# Mutating a minibinder against a GIY-YIG domain protein

The target is a GIY-YIG domain-containing protein from an unclassified Aquimarina.

Target sequence: MLSKLKKAVDNKGVYDLIIKNADDLEQAYVGQSKNIFKRMQRHFGKSGKLKSAQEVIQGVTHKMAGSTKAEREIYEQFIIAEKYGGVIKDKSIFKKLLNKVNPVGGRYDLNSVGGLRKFKQKAREIAEKYNLPKEYQQINLN

Starting binder sequence: MKEEEVLRGFGLSDEEIEEFFEVIKEDPSIEAGFKSAVKEGPENAHDFKDRREDEIDEIKEELARR

Backbone model:
Amino acid sequence: MLSKLKKAVDNKGVYDLIIKNADDLEQAYVGQSKNIFKRMQRHFGKSGKLKSAQEVIQGVTHKMAGSTKAEREIYEQFIIAEKYGGVIKDKSIFKKLLNKVNPVGGRYDLNSVGGLRKFKQKAREIAEKYNLPKEYQQINLN
Amino acid sequence: MKEEEVLRGFGLSDEEIEEFFEVIKEDPSIEAGFKSAVKEGPENAHDFKDRREDEIDEIKEELARR
């Protein structure tokens, strides 16, 4: 009984937020956690990165029960790259993306054709494993 | 201390700051990473804390059991 209850509270996953900041500008923040709801609540709390947000324009959660941190970081990076066009090598992307580093770090060479292909293949395998979107249309934030 | 001032800028109380330092002492990689992130700037420090928050919470829970 207790082990089943522990599994039922598995909120591992990725969250994908678009907010309107205090200056009426749209900003995105993508993150991962063992408990995505607790983590999102902290971001809007008194010490959180989003405490001054005026509005949540979009809040999407992707549950990945049983996932590893590495799997969640890969999917986090996939959203950053595909939906927001943010591969951390070009500062022009950082204006509207609150993420400051690539979640996958140096595990993938996101600046080469081969490295990007390997990354996307793995990200889509993870999306399939956890029944998550495998495609994103890039959007432009105001 | 520079680290203290950065954490206070996030909105942490003195008690929360003291707890944070007590917690990260238990994991030298987190402690070193936070100090390095502070050198990069307050936004990098905030991002580091956010990215390691699951691990920090686990250490807090462990210390509470002692």
């Amino acid at each position: 009984m207790l082990s089943k209850l522990k599994k039922a509270v598995d909120n591992k996953g990725v969250y994908d937020l678009i907010i309107k900041n205090a200056d009426d500008l749209e900003q995105a923040y993508v993150g991962q956690s063992k408990n995505i709801f607790k983590r999102m609540q902290r971001h809007f709390g008194k010490s959180g990165k989003l405490k001054s947000a005026q509005e949540v324009i979009q809040g999407v959660t992707h549950k990945m029960a049983g996932s590893t941190k590495a799997e969640r970081e890969i999917y986090e990076q996939f959203i950053i790259a595909e939906k927001y066009g943010g591969v951390i090598k070009d500062k022009s992307i950082f204006k509207k993306l609150l993420n400051k580093v690539n979640p996958v770090g140096g595990r993938y060479d996101l600046n080469s054709v081969g490295g990007l292909r390997k990354f996307k293949q793995k990200a889509r395998e993870i999306a399939e494993k956890y029944n998550l979107p495998k495609e994103y249309q890039q959007i432009n934030l105001n | 201390m520079k680290e203290e001032e950065v954490l206070r800028g996030f909105g942490l109380s003195d008690e929360e700051i003291e707890e944070f330092f007590e917690v990260i002492k238990e994991d030298p990689s987190i402690e070193a990473g936070f100090k390095s992130a502070v050198k990069e700037g307050p936004e990098n420090a905030h991002d580091f804390k956010d990215r390691r928050e699951d691990e920090i919470d686990e250490i807090k829970e462990e210390l509470a059991r002692r």

All structures and binding outcomes here come from computation, and none has been measured.

## F10R/D54V

In the starting design, the first reference, binder F10 grazes target K46, S47 and K51. Binder D54 hydrogen-bonds and packs with target S33 and K34 and forms a salt bridge with R39. Where does F10R/D54V stand relative to the reference in predicted binding?

Result: Far behind. The mutant has no reliable modelled pose and is dropped. Valine cannot replace aspartate's charge pairing, and arginine brings positive charge near target lysines, so either mutation could be responsible.

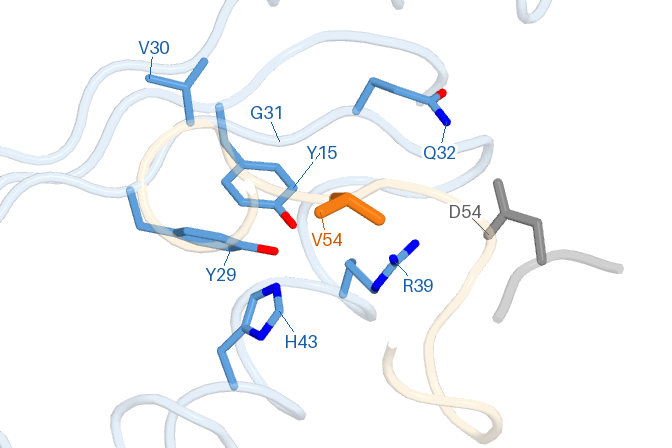
D54V laid onto the reference pose near target Y29, Q32, R39 and H43, with the old side chain gray, the new one orange and target residues blue. In every panel, a dashed line is a polar contact in that particular model; only those that persist from model to model count as bonds in the text.

## F10E/D57W

Binder F10 lies at the edge of target K46, S47 and K51, while binder D57 forms salt bridges with target K38 and R42. Is F10E/D57W good or bad for predicted binding?

Result: Very bad. No dependable pose emerges, and the reference stays. Tryptophan removes a charge that suits the target's basic helix, while glutamate may disturb the binder's first helix; their effects cannot be separated.

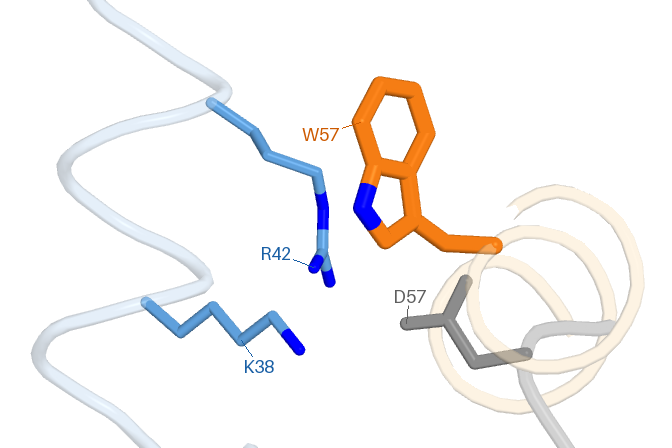
D57W beside target K38 and R42.

## N44V/E53L

Binder N44 has no steady contact with the target. Binder E53, also in helix 4, packs against target R39 and R42 and forms salt bridges with both. Is N44V/E53L predicted to be favourable or unfavourable for binding?

Result: Favourable, and this mutant becomes the reference. L53 keeps the packing without the salt bridges, and V44 brushes target K100 and V101. Binder D47 gains hydrogen bonds to the backbone of those residues, and binder E43 packs on K100. Binder D54 stops packing on target S33, and binder D57 loses its bridge to K38.

Arginine's long side chain offers a surface that leucine can rest on, and the helix may sit better against the target's K100 loop. Neither mutation can be credited alone.

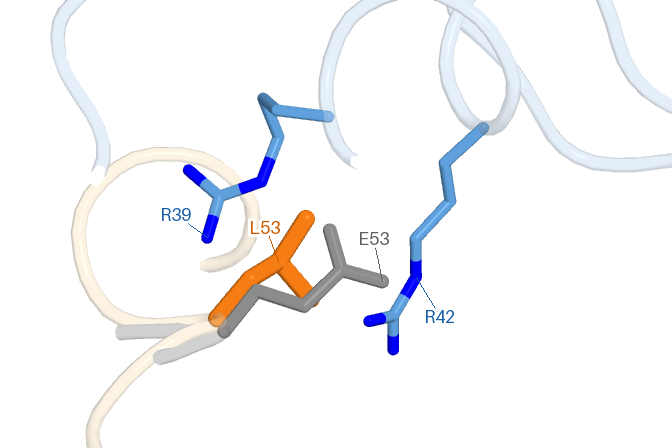
E53L beside target R39 and R42.

## R51I/L53E

Binder R51 forms salt bridges with target E73 and E76 and packs on V101 and P103. Binder L53 rests on target R39 and R42. Does R51I/L53E lose affinity in the prediction?

Result: Yes, a great deal. The model finds no convincing pose, so the mutant is set aside. Isoleucine's side chain cannot hydrogen-bond, and its branching near the backbone suits a helix less well. The return to glutamate at 53 may also contribute.

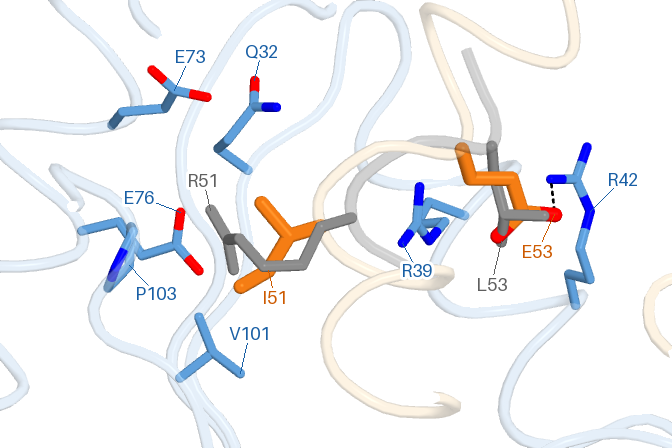
R51I and L53E among target R39, R42, E73, E76, V101 and P103.

## H46D/L53E

Binder H46 hydrogen-bonds to the backbone of target S47 and packs on K49, while binder L53 lies against target R39 and R42. Is predicted binding preserved, improved or reduced following H46D/L53E?

Result: Greatly reduced. No trustworthy pose is found, and the reference is unchanged. Both mutations add negative charge near basic target residues, so charge matching alone appears insufficient. Losing the histidine ring, the leucine or both may outweigh any attraction.

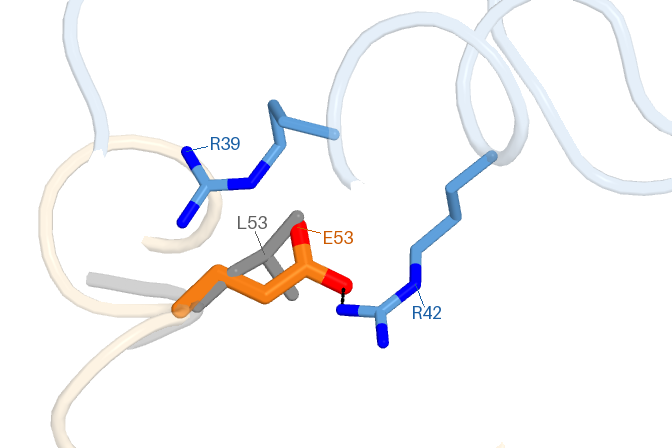
L53E beside target R39 and R42.

## R51Y/E58W

Binder R51 pairs with target E73 and E76 and leans on V101 and P103. Binder E58 forms a salt bridge with target K34. Where does R51Y/E58W stand against the reference in modelled binding?

Result: Far behind. The mutant cannot be placed with confidence and is discarded. Tyrosine may fit poorly where a flexible side chain lay, and tryptophan cannot keep the bridge to target K34.

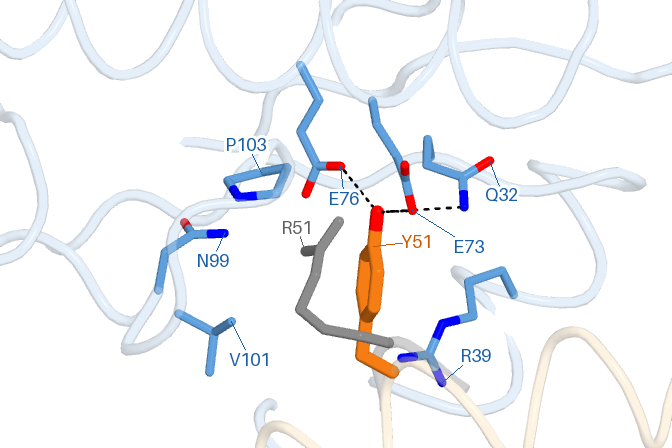
R51Y near target E73, E76, V101 and P103.

## L12M/R52Q

Binder L12, in a loop, only grazes target S47. Binder R52 sits close to target K69, which is also positively charged. Is L12M/R52Q good or bad for predicted binding?

Result: Good, and both mutations are carried forward. M12 still just brushes target S47, and Q52 lightly touches K69. Relief of charge repulsion is the likeliest explanation, although a contribution from methionine cannot be excluded.

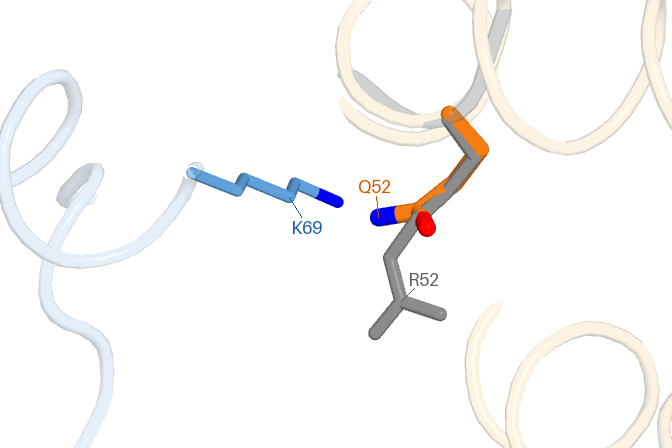
R52Q beside target K69.

## D47Q/L53W

Binder D47 hydrogen-bonds to target Y29 and to the backbone of K100 and V101, forms a salt bridge with K49, and packs along N99 to V101. Binder L53 packs on target R39 and R42. State whether D47Q/L53W is expected to be favourable or unfavourable for binding.

Result: Strongly unfavourable. There is no reliable pose, and the reference stands. Glutamine is longer than aspartate and uncharged, so it probably cannot reproduce this close network. Tryptophan may also be too bulky at 53.

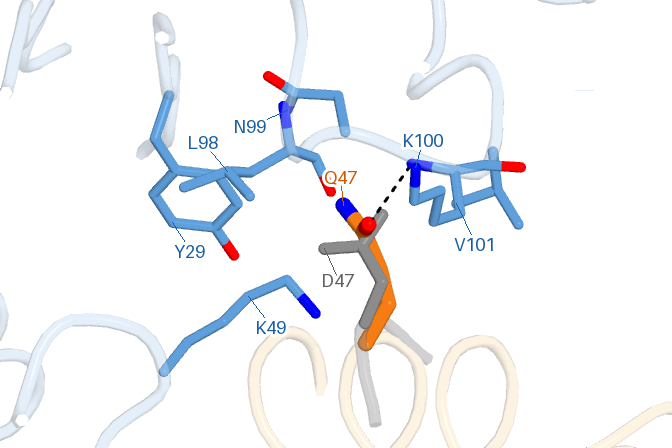
D47Q among target Y29, K49, N99, K100 and V101.

## R51Q

In the current reference, binder R51 forms a salt bridge with target E76 and packs on V101 and P103. Does R51Q lose predicted affinity for the target?

Result: No, it gains predicted affinity and becomes the reference. Q51 packs on target V101 and hydrogen-bonds to its backbone, while Q51's own backbone bonds to target K69. Binder F10 also gains a hydrogen bond from its backbone to target K51.

This mutation stands alone, so the gain is its own. A neutral, flexible amide seems to suit the site better than arginine, perhaps because it reaches the loop backbone and removes positive charge from a mostly basic interface.

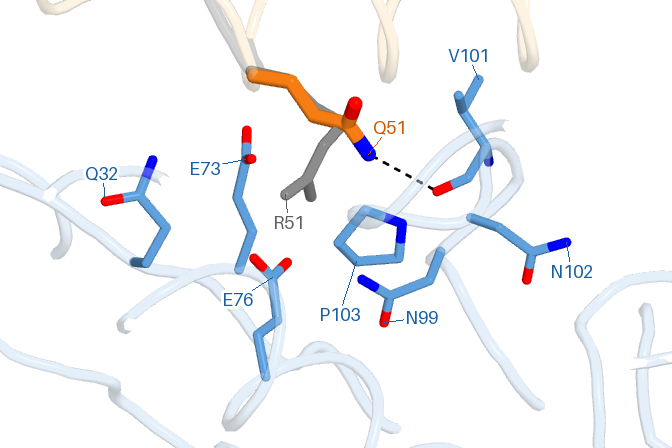
R51Q near target E73, E76, V101 and P103.

## E43R

Binder E43 packs against target K100. Is modelled binding preserved, improved or reduced following E43R?

Result: Sharply reduced. The mutant has no dependable pose and is not kept. The charge reversal places arginine beside a target lysine, so repulsion is the probable cause. Even a residue seen only to pack may matter through its charge.

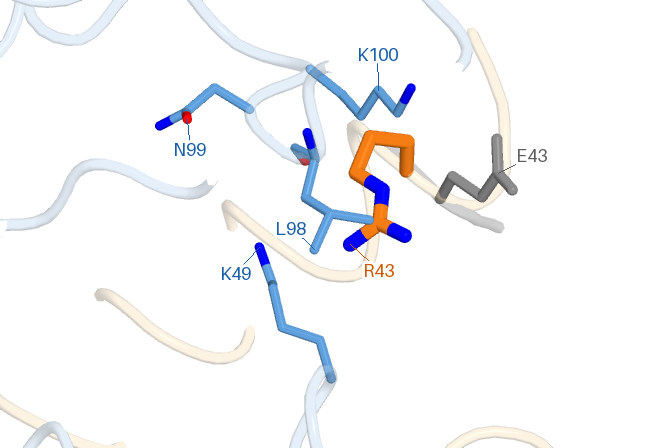
E43R laid onto the reference pose near target K49, L98, N99 and K100.

## E40K/H46T

Binder E40, in helix 3, makes no lasting target contact. Binder H46 bonds to the backbone of target S47 and rests on K49. Where does E40K/H46T stand relative to the reference in predicted binding?

Result: Behind, so the reference stays. K40 likewise makes no steady contact. T46 loses the hydrogen bond and only skims target K49, and binder F10 loses its bond to target K51. Threonine is probably too short to replace histidine, though the added positive charge at 40 could also count.

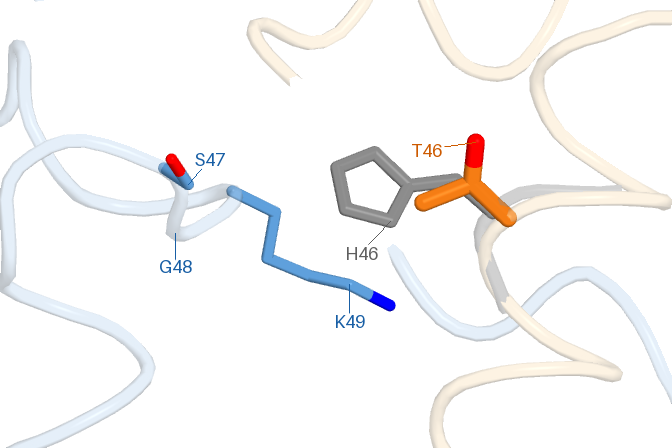
H46T beside target S47, G48 and K49.

## H46Y/D50W

Binder H46 contacts target S47 and K49. Binder D50 packs on target H43 and K49 and forms a salt bridge with K49. Is H46Y/D50W good or bad for computed binding?

Result: Bad, and it is dropped. Y46 hydrogen-bonds to the backbone of target S47 and G48 and still packs on K49. W50 spreads over target R39, R42, H43, G48 and K49, and its backbone bonds to R39. However, the salt bridge from position 50 disappears, as does binder F10's bond to target K51. The broader contact may not make up for the lost charge.

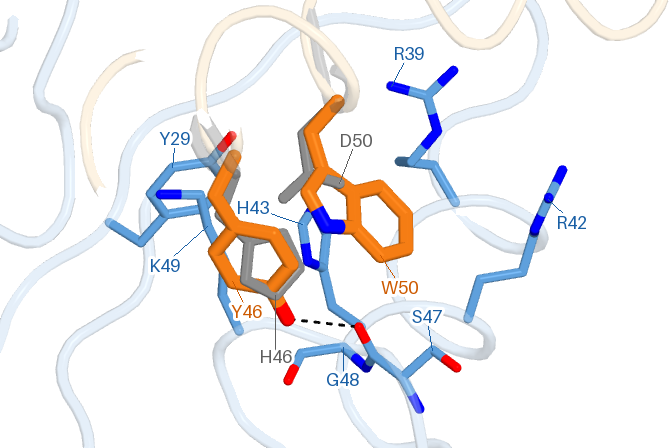
H46Y and D50W among target R39, R42, H43, S47, G48 and K49.

## D50S

Binder D50 lies against target H43 and pairs with K49. Is D50S predicted to be favourable or unfavourable for binding?

Result: Strongly unfavourable. No convincing pose remains, and the aspartate is kept. Serine gives up both charge and packing surface. Tryptophan, in the previous mutant, at least offered packing, which may explain the milder loss there.

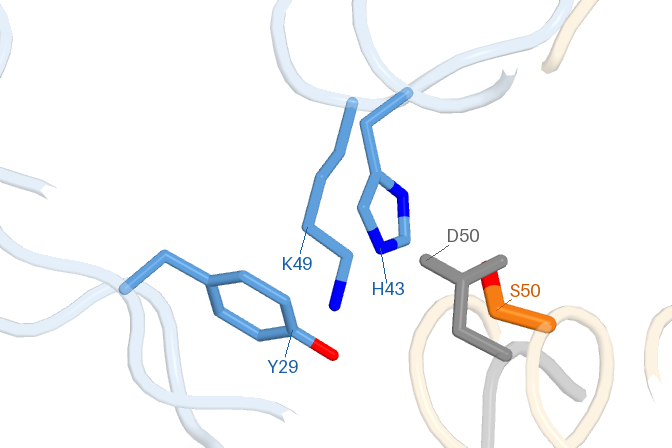
D50S laid onto the reference pose near target Y29, H43 and K49.

## L53I

Binder L53 packs on target R39 and R42. Does L53I lose affinity in the model?

Result: Yes, predicted affinity is lost, and leucine stays. I53 packs on the same arginines, but the neighbours rearrange. Target R39 trades its salt bridge with binder D54 for one with binder D50, which now packs on R39 instead of K49. Leucine and isoleucine are the same size, so shape or helix preference probably makes the difference.

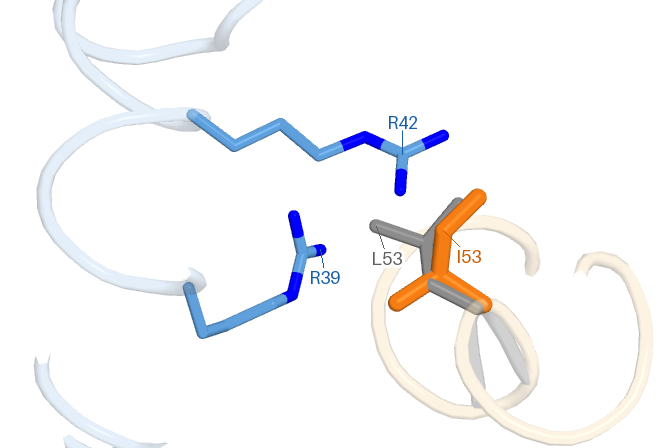
L53I beside target R39 and R42.

## F10V/L53F

Binder F10 hydrogen-bonds through its backbone to target K51, and binder L53 rests on target R39 and R42. Is predicted binding preserved, improved or reduced following F10V/L53F?

Result: Greatly reduced, and the reference holds. V10 only grazes target S47 and K51, while F53 still packs on the arginines. Binder H46 loses its bond to target S47, and binder Q51 its bond to K69. Target R39 again switches from binder D54 to D50.

Binder D54 regains packing on target S33, and binder D57 its bridge to K38, but these do not rescue the mutant. Either mutation may have shifted how the binder sits.

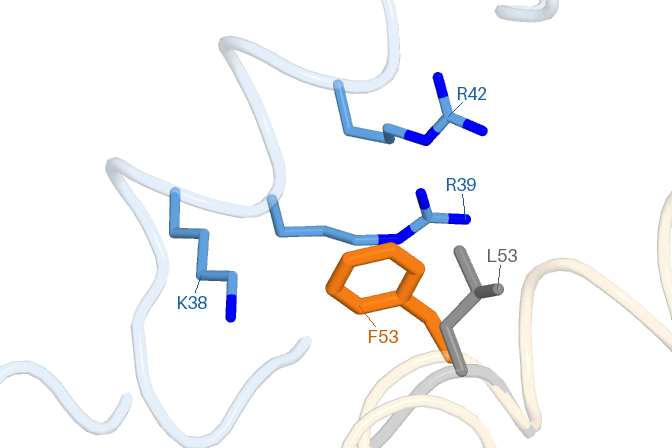
L53F near target K38, R39 and R42.

## H46N/Q51L

Binder H46 bonds to the backbone of target S47 and packs on K49. Binder Q51 hydrogen-bonds with target K69 and V101 and packs on V101. Where does H46N/Q51L stand against the reference in modelled binding?

Result: Behind, and it is not carried forward. N46 makes only slight contact with target K49. L51 packs on target V101 and P103 without glutamine's hydrogen bonds, and binder F10 loses its bond to target K51. Polar contacts disappear at both mutated sites, so both may share in the loss.

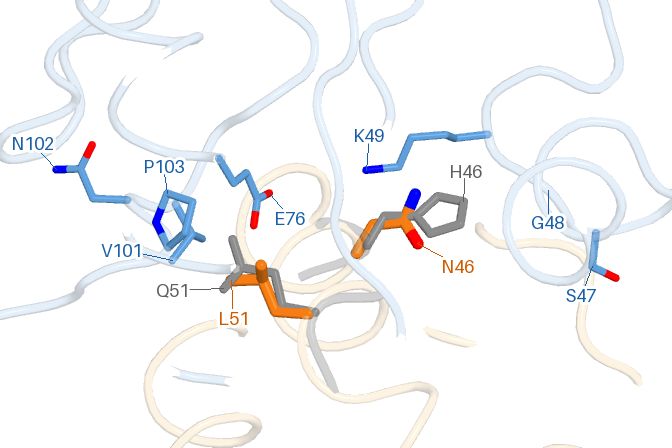
H46N and Q51L near target S47, K49, V101 and P103.

## M12L/L53F

Binder M12 brushes target S47, and binder L53 packs on target R39 and R42. Is M12L/L53F good or bad for predicted binding?

Result: Very bad. The mutant has no trustworthy pose and is set aside. Earlier references tolerated leucine at 12, and both mutants carrying F53 fare poorly. That casts suspicion on the aromatic ring, although it is never tested alone.

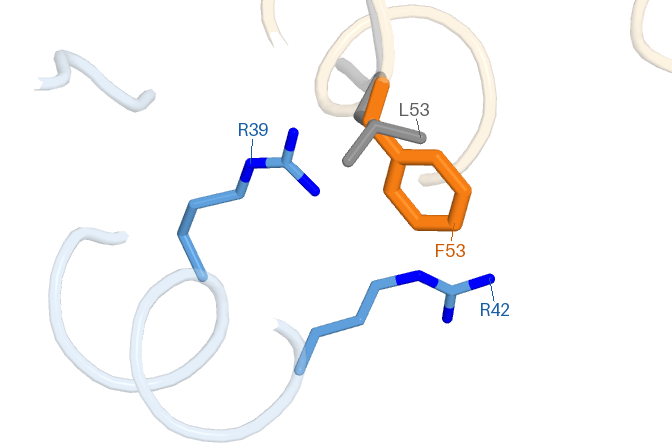
L53F beside target R39 and R42.

## E58K

Binder E58 forms a salt bridge with target K34. State whether E58K is expected to be favourable or unfavourable for binding.

Result: Strongly unfavourable. The model cannot settle on a pose, and glutamate is retained. An attractive pair becomes a pair of lysines, which probably repel each other.

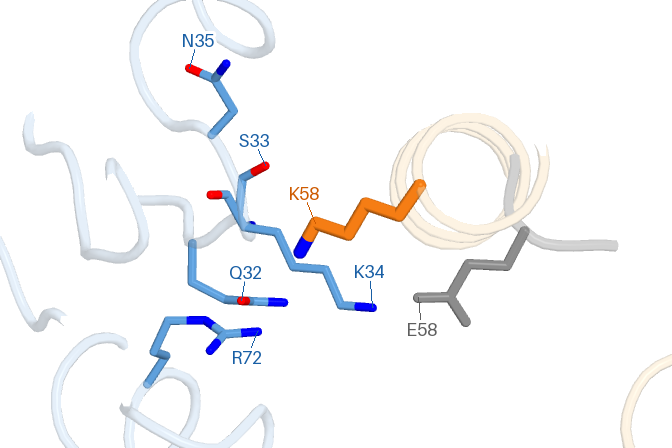
E58K laid onto the reference pose near target S33, K34 and R72.

## E40M/E55D

Binder E40 has no steady target contact. Binder E55 packs on target K69 and forms a salt bridge with it. Does E40M/E55D lose predicted affinity?

Result: Yes, heavily. No reliable pose is found, and the reference is unchanged. Aspartate keeps the charge but is shorter and less comfortable in a helix, so it may miss target K69. Methionine also removes a negative charge, though contacts reveal no direct role for position 40.

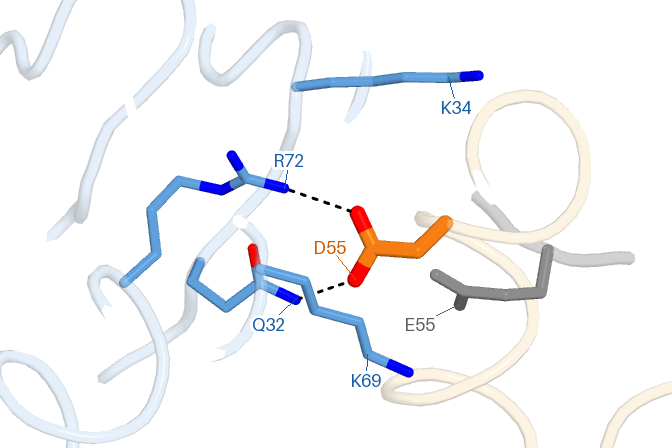
E55D near target Q32, K34, K69 and R72.

## The final design

The best design overall is the reference established by R51Q, carrying L12M/N44V/R51Q/R52Q/E53L relative to the start. Its predicted binding is far better than the starting design's, and its interface is modelled with confidence.

Final binder sequence: MKEEEVLRGFGMSDEEIEEFFEVIKEDPSIEAGFKSAVKEGPEVAHDFKDQQLDEIDEIKEELARR

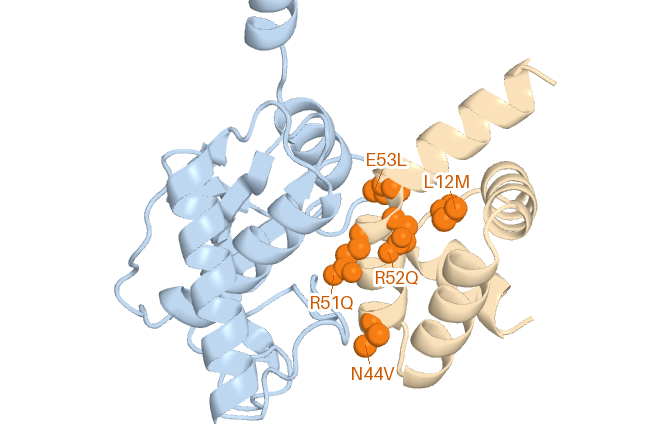
The final complex, with the target pale blue, the binder pale orange and the side chains that differ from the start as orange spheres.

## What this target wants from a binder

The predictions favour an acidic face on binder helix 4, set against the target's lysines and arginines. Single mutations support binder E43 at target K100, D50 at K49 and E58 at K34. Contacts and double mutants also point to binder D47 at target Y29, K49 and the K100 loop, D54 at S33, K34 and R39, E55 at K69, and D57 at R42.

Among these acids, the predictions favour specific uncharged side chains. Binder position 51 does best with glutamine, which bonds to the backbone of target V101. Position 53 does best with leucine on target R39 and R42, where even isoleucine falls short. With less certainty, they favour histidine at 46 against target S47 and K49, glutamine at 52 beside target K69, and keeping binder F10, M12 and V44.

The predictions discourage putting positive charge opposite target lysines, shortening side chains that make polar contacts, and adding large aromatic rings along helix 4, though those rings appear only in double mutants. More salt bridges or a broader contact patch do not by themselves improve predicted binding.